Antibody Fv design against a Rhizobiales UrcA family protein

The target was a UrcA family protein from Rhizobiales bacterium UBA3134, possibly a single domain of it. The site comprised two helical stretches and the loop following the second.

Target sequence: MLVMCLPSVALADREKADMCAVSLQADAKRIYEEVVPSVAASTNIKRIARRQAKLLARAGKIDSANAVASTLQARTCLRLARPGR

Starting Fv: VH: DVQLQESGPSLVKPSQTLSLTCSVTGDSVSRRAWSWIRKFPGNRLEYMGYVNYEGETYYNPSLKSRISITRDTSKNQYYLDLNSVTTEDTATYYCANGRLNYWGQGTLVTVSA VL: DIVLTQSPATLSVTPGNSVSLSCRASQSVRSYLHWYQQKSHESPRLLIKYANELESGIPSRFSGSGSGTDFTLSINSVETEDFGMYFCQQDKDDPSTFGGGTKLEIK

Predicted structure:
């Protein structure tokens, strides 16, 4: 299948983002994993990440006391999935 | 350290409501999500639901019409009510925090005529 | 609901030997799989969170691996205090669900 010269740049960006996320602490990594599938369709990664962190905290799946910090850490890696944003 | 302690009756008759209290020390009920879990004879565990820091609840659909989880933040307690019990509700009931890394000691509730 | 299938149901081991316990999910839970120990007359105790992260205070002889649908809890050099029940639990989807457990007993 002939594909894949241009998509290889987009794939590399996602691979870089995933490698960044390996180093995240557990709550931030969970936020990253919930948000990263939606990065290509969104113009506002900050808002999506904040929303997902709130949903996880309300369900008790991440620590509500650290949700803001965890969101900021996840965003550091999420930006790599969409360079320039 | 966070500690949780279940209290309530150990015997409930069929068709009645099972009511349990979880008393929390070392953390505030108003600041976290708090869960109920039960373990049936035969070692099957079932997640029942939670109440969170905004007072919102989630209930396992298997229990949705019968379960209520509430809290009293002034007493630092939260509660389980399970309506219309049958002998199949016989289990050890645990309270736990939202991450399930702190558990109460568990209380056995037997449903018997 | 996501079904977690643990195997074997019972595992007999001589202290000092190493063991592995399996948990298989009916669909991907990614890394949101956690392991608990429950000894007789005790509450469950969290051992491993997020498939492979050791909980604070848990001995380093415990480790976890896997992602997606296949997960393993390993105990290197089993000690006498390790005997009891082991459960896996997923919180990827609601409701959270538990495996049926593996009983670790002395051979």
């Amino acid at each position: 299948m002939l594909v894949m010269c241009l998509p290889s740049v987009a794939l590399a960006d996602r691979e870089k983002a995933d490698m960044c996320a390996v180093s995240l602490q557990a709550d931030a990594k969970r936020i990253y994993e919930e948000v990263v599938p939606s990065v290509a369709a969104s113009t506002n990664i900050k808002r999506i990440a904040r929303r997902q962190a709130k949903l996880l905290a309300r369900a008790g799946k991440i620590d509500s006391a650290n949700a803001v910090a965890s969101t900021l850490q996840a965003r550091t890696c999420l930006r790599l999935a969409r360079p320039g944003r | 350290d966070v500690q949780l302690q279940e209290s309530g009756p150990s015997l409930v008759k069929p068709s009645q409501t099972l009511s349990l209290t979880c008393s929390v020390t070392g953390d505030s009920v108003s600041r976290r999500a708090w869960s109920w879990i039960r373990k049936f004879p035969g070692n099957r565990l079932e997640y029942m639901g939670y109440v969170n820091y905004e007072g919102e609840t989630y209930y396992n659909p298997s229990l949705k019409s019968r379960i209520s989880i509430t809290r009293d933040t002034s007493k630092n307690q939260y509660y389980l009510d399970l309506n219309s019990v049958t002998t199949e509700d016989t289990a050890t009931y645990y309270c736990a925090n939202g991450r399930l890394n702190y558990w109460g000691q568990g209380t056995l509730v037997t449903v018997s005529a | 609901d996501i079904v977690l299938t643990q195997s074997p149901a019972t595992l007999s081991v001589t202290p000092g030997n190493s063991v592995s316990l399996s948990c298989r999910a009916s669909q991907s839970v990614r890394s949101y799989l956690h392991w608990y120990q429950q000894k007789s007359h005790e509450s469950p105790r969290l051992l491993i969170k997020y498939a492979n992260e050791l909980e604070s205070g848990i001995p380093s002889r415990f480790s976890g691996s896997g992602s997606g649908t296949d997960f393993t809890l390993s105990i290197n050099s089993v000690e006498t205090e390790d005997f009891g029940m082991y459960f896996c639990q997923q919180d990827k989807d609601d409701p959270s669900t538990f495996g049926g457990g593996t009983k670790l007993e002395i051979k």

All structures and binding outcomes here were computer predictions, not measurements. Numbering is sequential along each chain. Antibody residues are marked VH or VL, and unmarked residues belong to the target.

In the starting model, VL faced A26, R30 and E33 on one helix and reached K61 in the loop. VH covered A57 to A59 on the other helix, loop residues I62 to S64, and D27. Each trial was made on the best design so far, called the baseline, and compared with it.

1. Status of VL S31→D, Y32→R, D91→S and K92→Y: predicted affinity fell far below the baseline. The variant could not be placed reliably, so its contacts were unknown. VL Y32 had lain against R30 and hydrogen-bonded to E33, while VL D91 had formed a salt bridge with R30. Removing that acid and adding an arginine near R30 may have been unfavorable, but no mutation was tested alone.

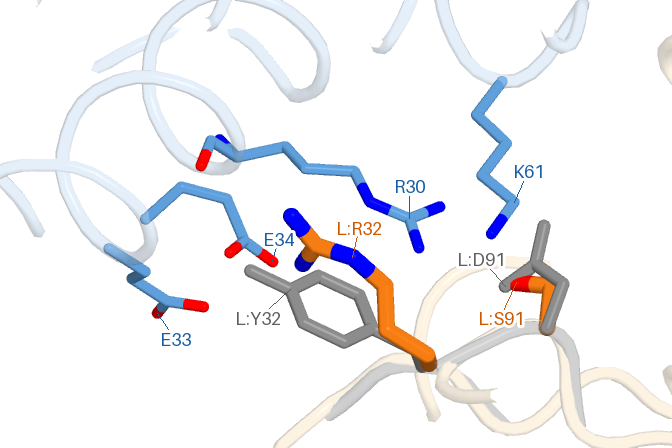
VL Y32→R and D91→S overlaid on the earlier pose near R30, E33, E34 and K61, with old side chains gray, new ones orange and target residues blue. Each close-up shows one of several predicted models, with close polar atoms joined by dashes; only those that persist from model to model count as bonds in the text.

2. The VH E56→D variant was predicted to bind about as well as the baseline. The shorter acid in CDR-H2 lost the salt bridge to R58 and found no lasting replacement. That bridge appeared dispensable, perhaps because VH E54 also paired with R58. The mutation was not kept.

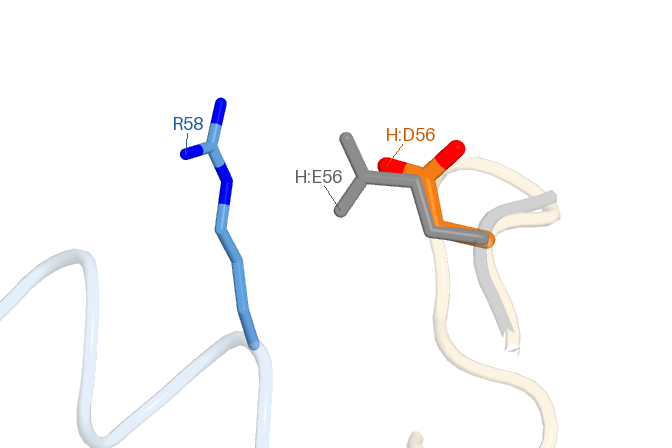
VH E56→D near R58.

3. The modeled complex suggested that VL Y32→F tightened binding. Without its hydroxyl, this CDR-L1 ring gave up the hydrogen bond to E33 but rested against R30, E33 and E34. A plain ring may have suited the aliphatic parts of those side chains better. VL E53 also gained a salt bridge to K29, although VH R99 lost packing with D63 and VL R30 with E33. This became the baseline.

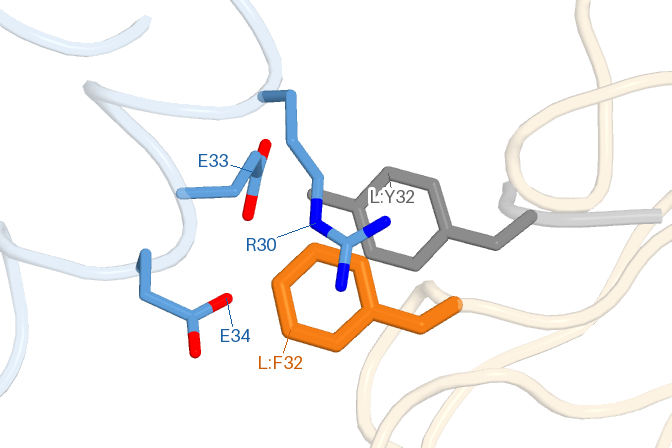
VL Y32→F near R30, E33 and E34.

4. It seemed from the model that VH R32→N and Y53→D with VL E53→Y and D91→W left affinity lower. Salt bridges to D63, K29 and R30 disappeared, as did the packing of VH Y53 against A57, R58 and S64. VH N32 hydrogen-bonded to S64, VL Y53 reached L24, Q25, A26 and K29, and VL W91 leaned on K61. These gains apparently fell short of the losses, and the set was dropped.

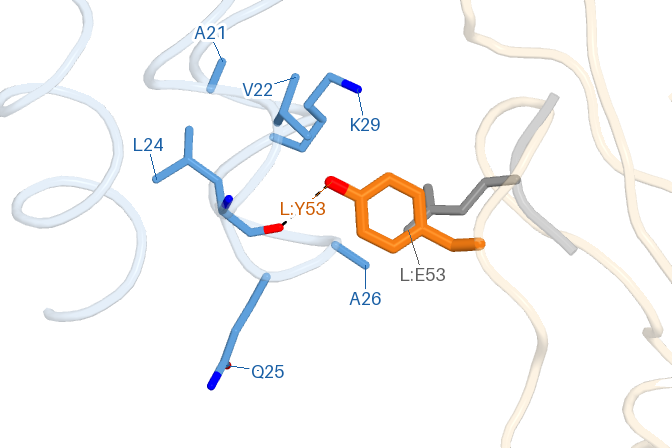
VL E53→Y near A21, V22, L24, Q25, A26 and K29.

5. Status of VH Y53→H and R99→K with VL Y50→F and E53→D: predicted affinity improved over the baseline. In CDR-H3, VH K99 kept the D27 salt bridge and the backbone hydrogen bond to G60, while adding a bridge to D63 and packing against K61. VL F50 extended its contact from R30 to A26 and K29. VH H53 kept the tyrosine's partners, and VL D53 only grazed K29. The lysine and phenylalanine were plausible contributors, but neither was isolated. All four were carried forward.

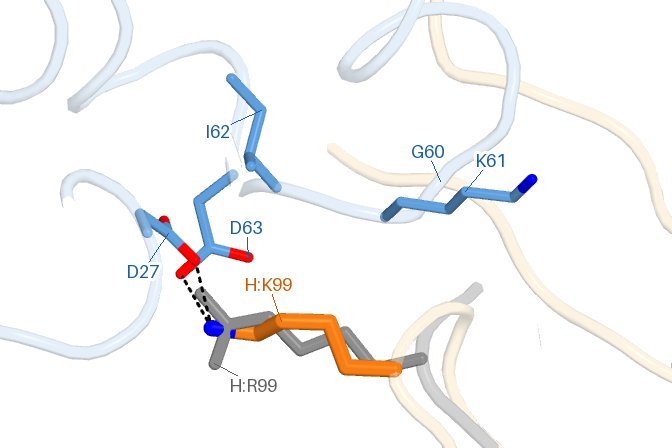
VH R99→K near D27, G60, K61, I62 and D63.

6. The VL S96→L variant was expected to bind much like the baseline. The CDR-L3 serine had made no persistent contact, and leucine merely brushed K61, probably too little to matter. Serine stayed.

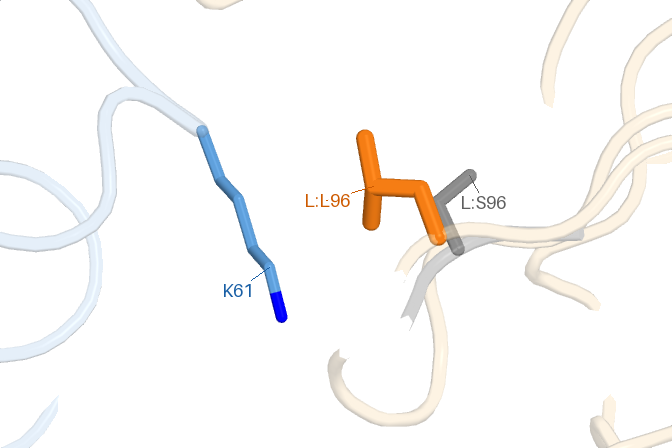
VL S96→L near K61.

7. Modeling suggested that VH Y50→W with VL F32→Y, F50→Q and N52→E loosened binding. VH W50 added contact with R58, and VL Y32 hydrogen-bonded to E34. However, VL Q50 retained R30 while losing A26 and K29, VL E52 found no partner, and VH H53 lost A57. Reversing the favorable mutation of trial 3 may have contributed. The baseline stood.

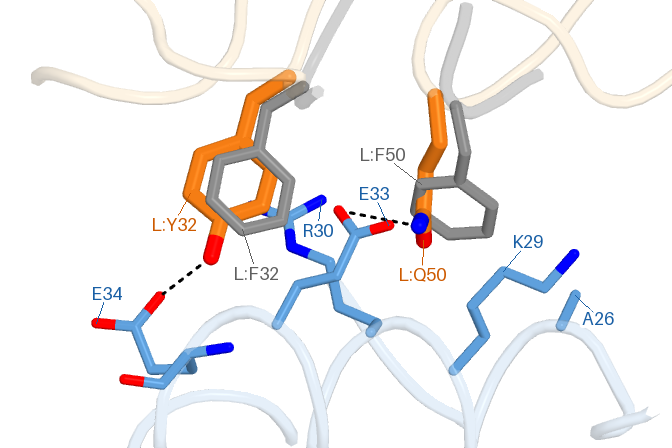
VL F32→Y and F50→Q near A26, K29, R30, E33 and E34.

8. It appeared that VL F50→V left predicted affinity where it was. The smaller CDR-L2 side chain touched E33 instead of A26, K29 and R30. VL D91 gained packing with K61, while VL K49 lost A26 and VH E54 lost its bridge to R58. The contacts did not explain this tolerance, but a ring seemed optional here. Phenylalanine was retained.

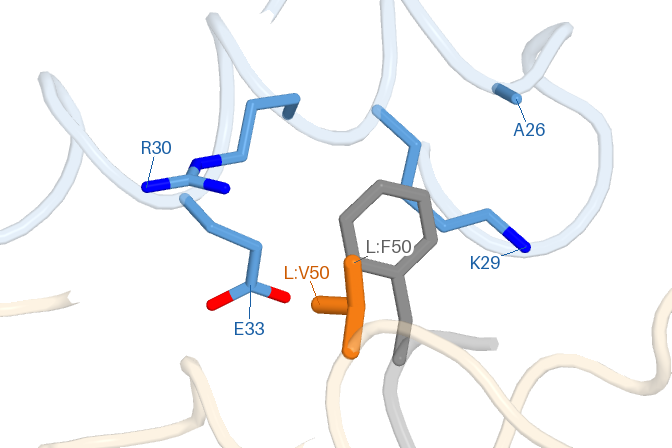
VL F50→V near A26, K29, R30 and E33.

9. Status of VH A33→P with VL R30→K, D53→W and D91→Y: computed affinity dropped sharply from the baseline. No dependable pose emerged. VL R30 had bonded to the E33 backbone and paired with E34, and VL D91 had engaged R30 and K61, whereas the other two positions had made only marginal contact. Losing the VL D91 acid or distorting CDR-H1 with proline could have been responsible. The set was discarded.

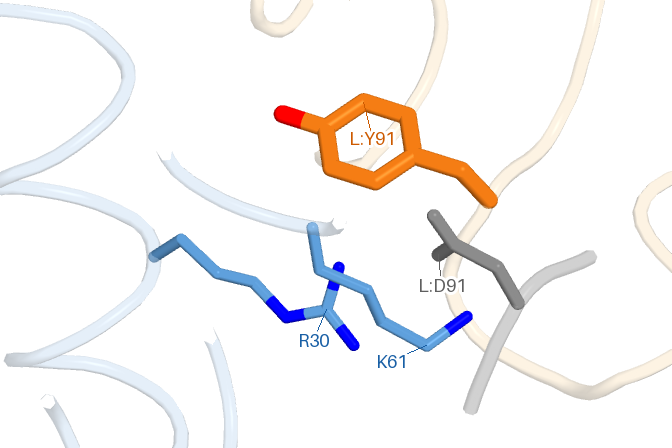
VL D91→Y near R30 and K61.

10. The VH Y50→I variant was likely, on the model's evidence, to bind about as well as the baseline. The CDR-H2 tyrosine had rested on A59, whereas isoleucine only skimmed A59 and G60. That packing seemed to contribute little, and the baseline was unchanged.

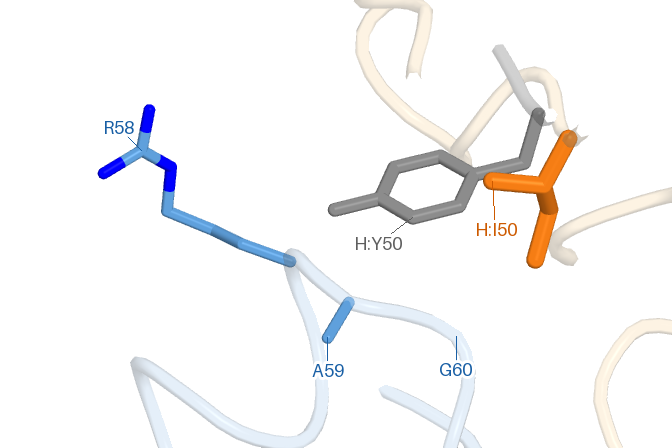
VH Y50→I near R58, A59 and G60.

11. The modeled complex indicated that VH K99→L weakened binding. Leucine lay against K61 and I62 but lost the salt bridges to D27 and D63 and the backbone hydrogen bond to G60. As a single mutation, this was good evidence that hydrophobic contact could not replace a positive charge between those acids. Lysine stayed.

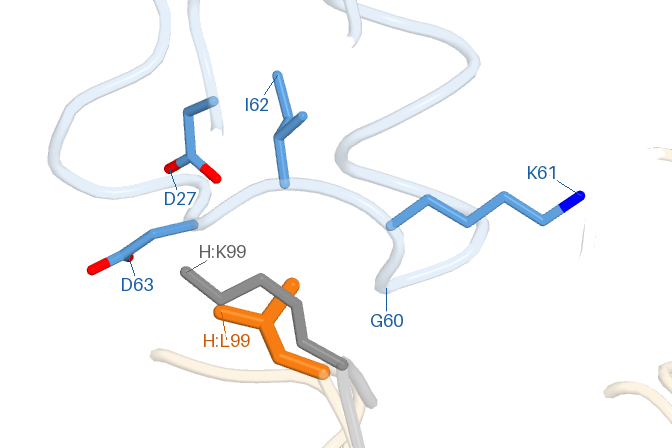
VH K99→L near D27, G60, K61, I62 and D63.

12. It seemed that VH G98→Q and K99→H with VL F32→W and F50→E left predicted affinity lower. VH Q98 hydrogen-bonded to the G60 and I62 backbone, VL W32 spread across A26, K29, R30 and E33, and VL E50 paired with K29. But VH H99, shorter than lysine and mostly uncharged, made only glancing contacts and no salt bridges. That loss may have outweighed the gains, consistent with trial 11. None was kept.

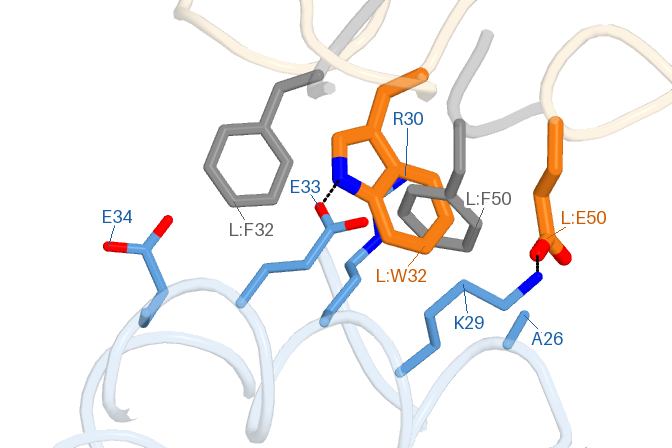
VL F32→W and F50→E near A26, K29, R30, E33 and E34.

13. Status of VH N52→D and K99→Y with VL R30→Q and S31→N: predicted affinity was greatly diminished. VH Y99 hydrogen-bonded to D27 and the D63 backbone but could not form salt bridges. VL Q30 lost the ionic pairing with E34, while VL N31 kept a hydrogen bond to E33. VH D52 traded a hydrogen bond to the R58 backbone for a salt bridge, and VH E56 lost its own bridge to R58. Removing positive charges that faced target acids was a plausible cause. The baseline stood.

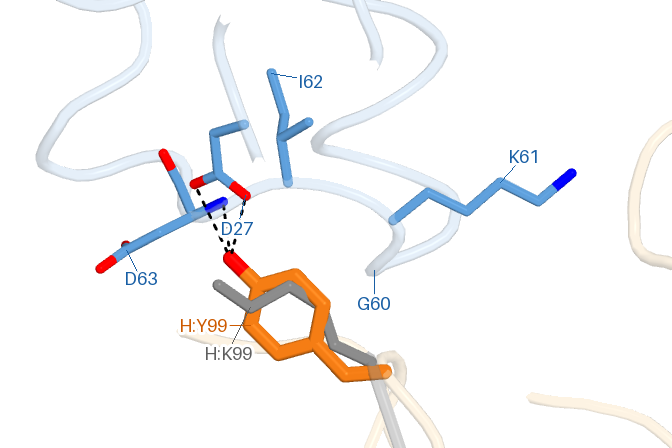
VH K99→Y near D27, G60, K61, I62 and D63.

14. The VH E54→Y variant was predicted to bind about as avidly as the baseline. Its CDR-H2 ring lay against R58 in place of the salt bridge. Aromatic rings often pair well with arginine, which may have made this an even exchange. It was not adopted.

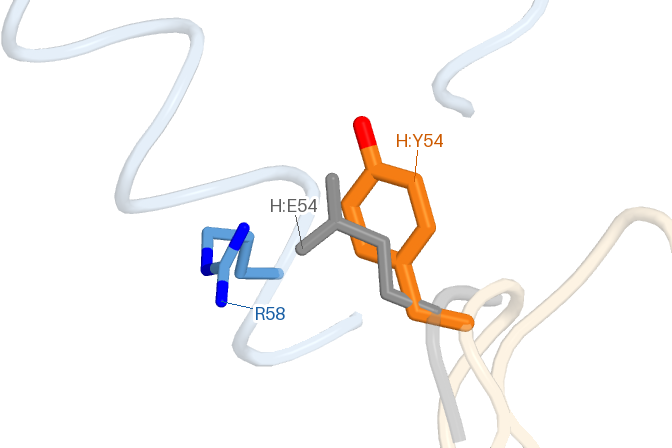
VH E54→Y near R58.

15. The model suggested that VH E56→Y loosened binding. Tyrosine lost the R58 salt bridge and made no stable contact. VH H53 also lost A57 and VL F50 lost K29, though VH K99 gained I62. Since aspartate had shed the same bridge harmlessly in trial 2, the cost more likely came from removing the negative charge or from bulk shifting the interface. Glutamate stayed.

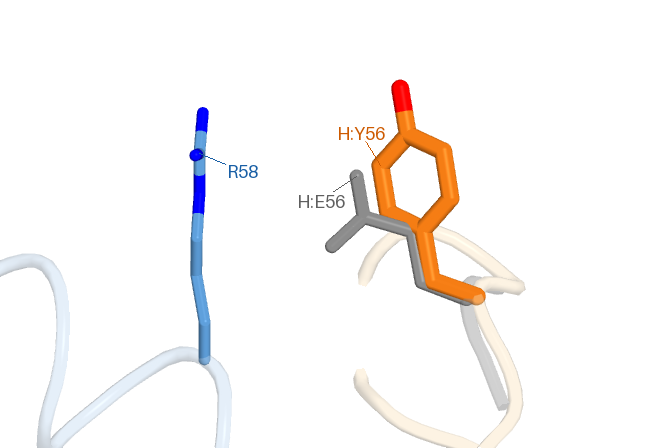
VH E56→Y near R58.

16. It appeared that VH R32→Y left predicted affinity higher. The CDR-H1 arginine had both packed against D63 and formed a salt bridge with it, and tyrosine kept only the packing. The contacts alone did not explain the gain. With VH K99 already paired to D63, a less flexible, neutral ring may have served better than another cation. This became the baseline.

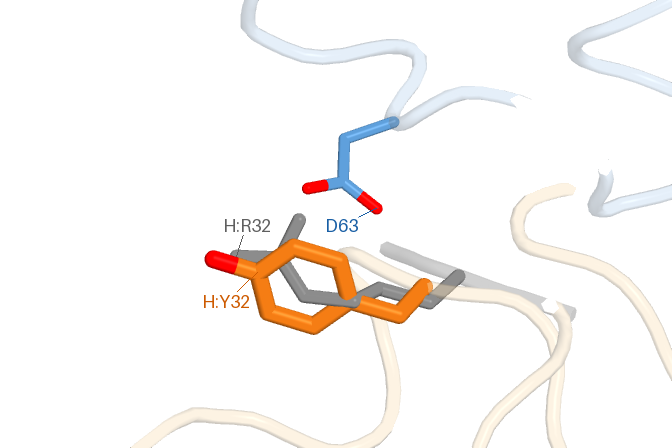
VH R32→Y near D63.

17. Status of VH V29→I: predicted affinity was retained from the baseline. Neither side chain at this CDR-H1 position engaged the target, so a conservative swap presumably had little to alter. Valine stayed.

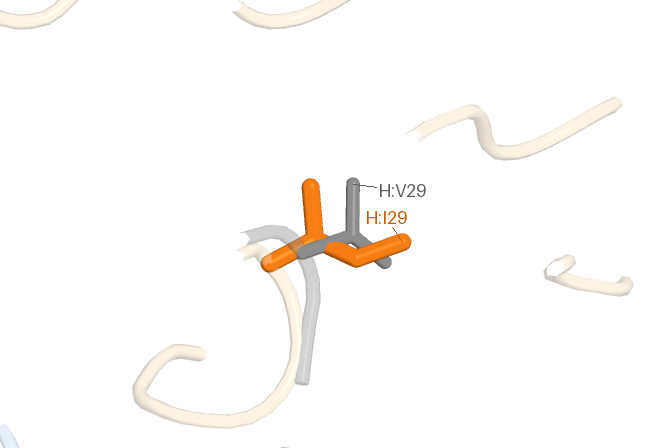
VH V29→I, with no target residue close enough to be drawn.

18. The VH Y50→T variant was expected to bind about as well as the baseline. Threonine lost contact with A59. VH H53 lost its packing with R58 and VH K99 its hydrogen bond to G60, while VH A33 settled against G60. As in trial 10, the large ring seemed unnecessary. The mutation was not kept.

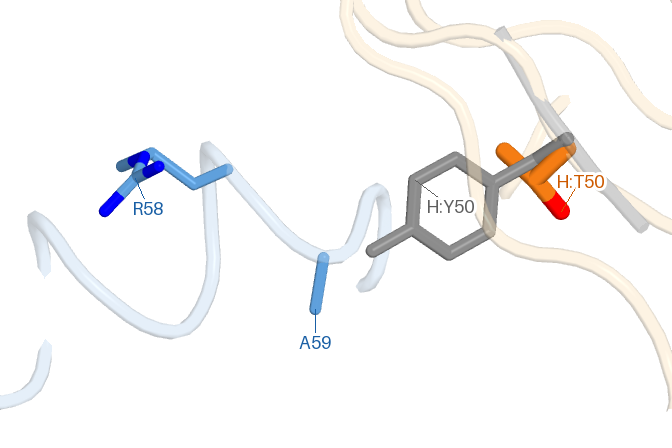
VH Y50→T near R58 and A59.

The best design came from trial 16 and carried VH R32→Y, Y53→H and R99→K with VL Y32→F, Y50→F and E53→D. It had a confidently modeled interface and was predicted to bind far better than the starting Fv.

Final Fv: VH: DVQLQESGPSLVKPSQTLSLTCSVTGDSVSRYAWSWIRKFPGNRLEYMGYVNHEGETYYNPSLKSRISITRDTSKNQYYLDLNSVTTEDTATYYCANGKLNYWGQGTLVTVSA VL: DIVLTQSPATLSVTPGNSVSLSCRASQSVRSFLHWYQQKSHESPRLLIKFANDLESGIPSRFSGSGSGTDFTLSINSVETEDFGMYFCQQDKDDPSTFGGGTKLEIK

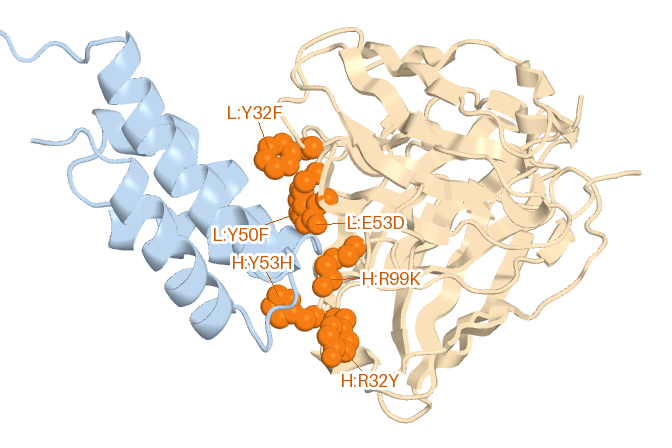
The final complex, with the target pale blue, the binder pale orange and side chains that differ from the start as orange spheres.

Overall, the predictions favored matching the target's charges at a few positions and covering its side chains with rings at others. Single mutations supported lysine over leucine at VH 99, between D27 and D63, phenylalanine over tyrosine at VL 32, against R30, E33 and E34, and tyrosine over arginine at VH 32, beside D63. The final interface also used VL D91 against R30, VL D94 against K61, VL D53 against K29, and VH N52, H53, E54 and E56 around R58. VH 50 tolerated smaller side chains, VL 50 accepted valine, and VH 54 accepted tyrosine.

The predictions argued against removing the positive charge at VH 99 or replacing the acid at VH 56 with a bulky ring. Every variant lacking VL D91 also fared worse, although that position was never changed alone. Extra hydrogen bonds or wider packing did not rescue variants that gave up the salt bridges at VH 99 or VL 91.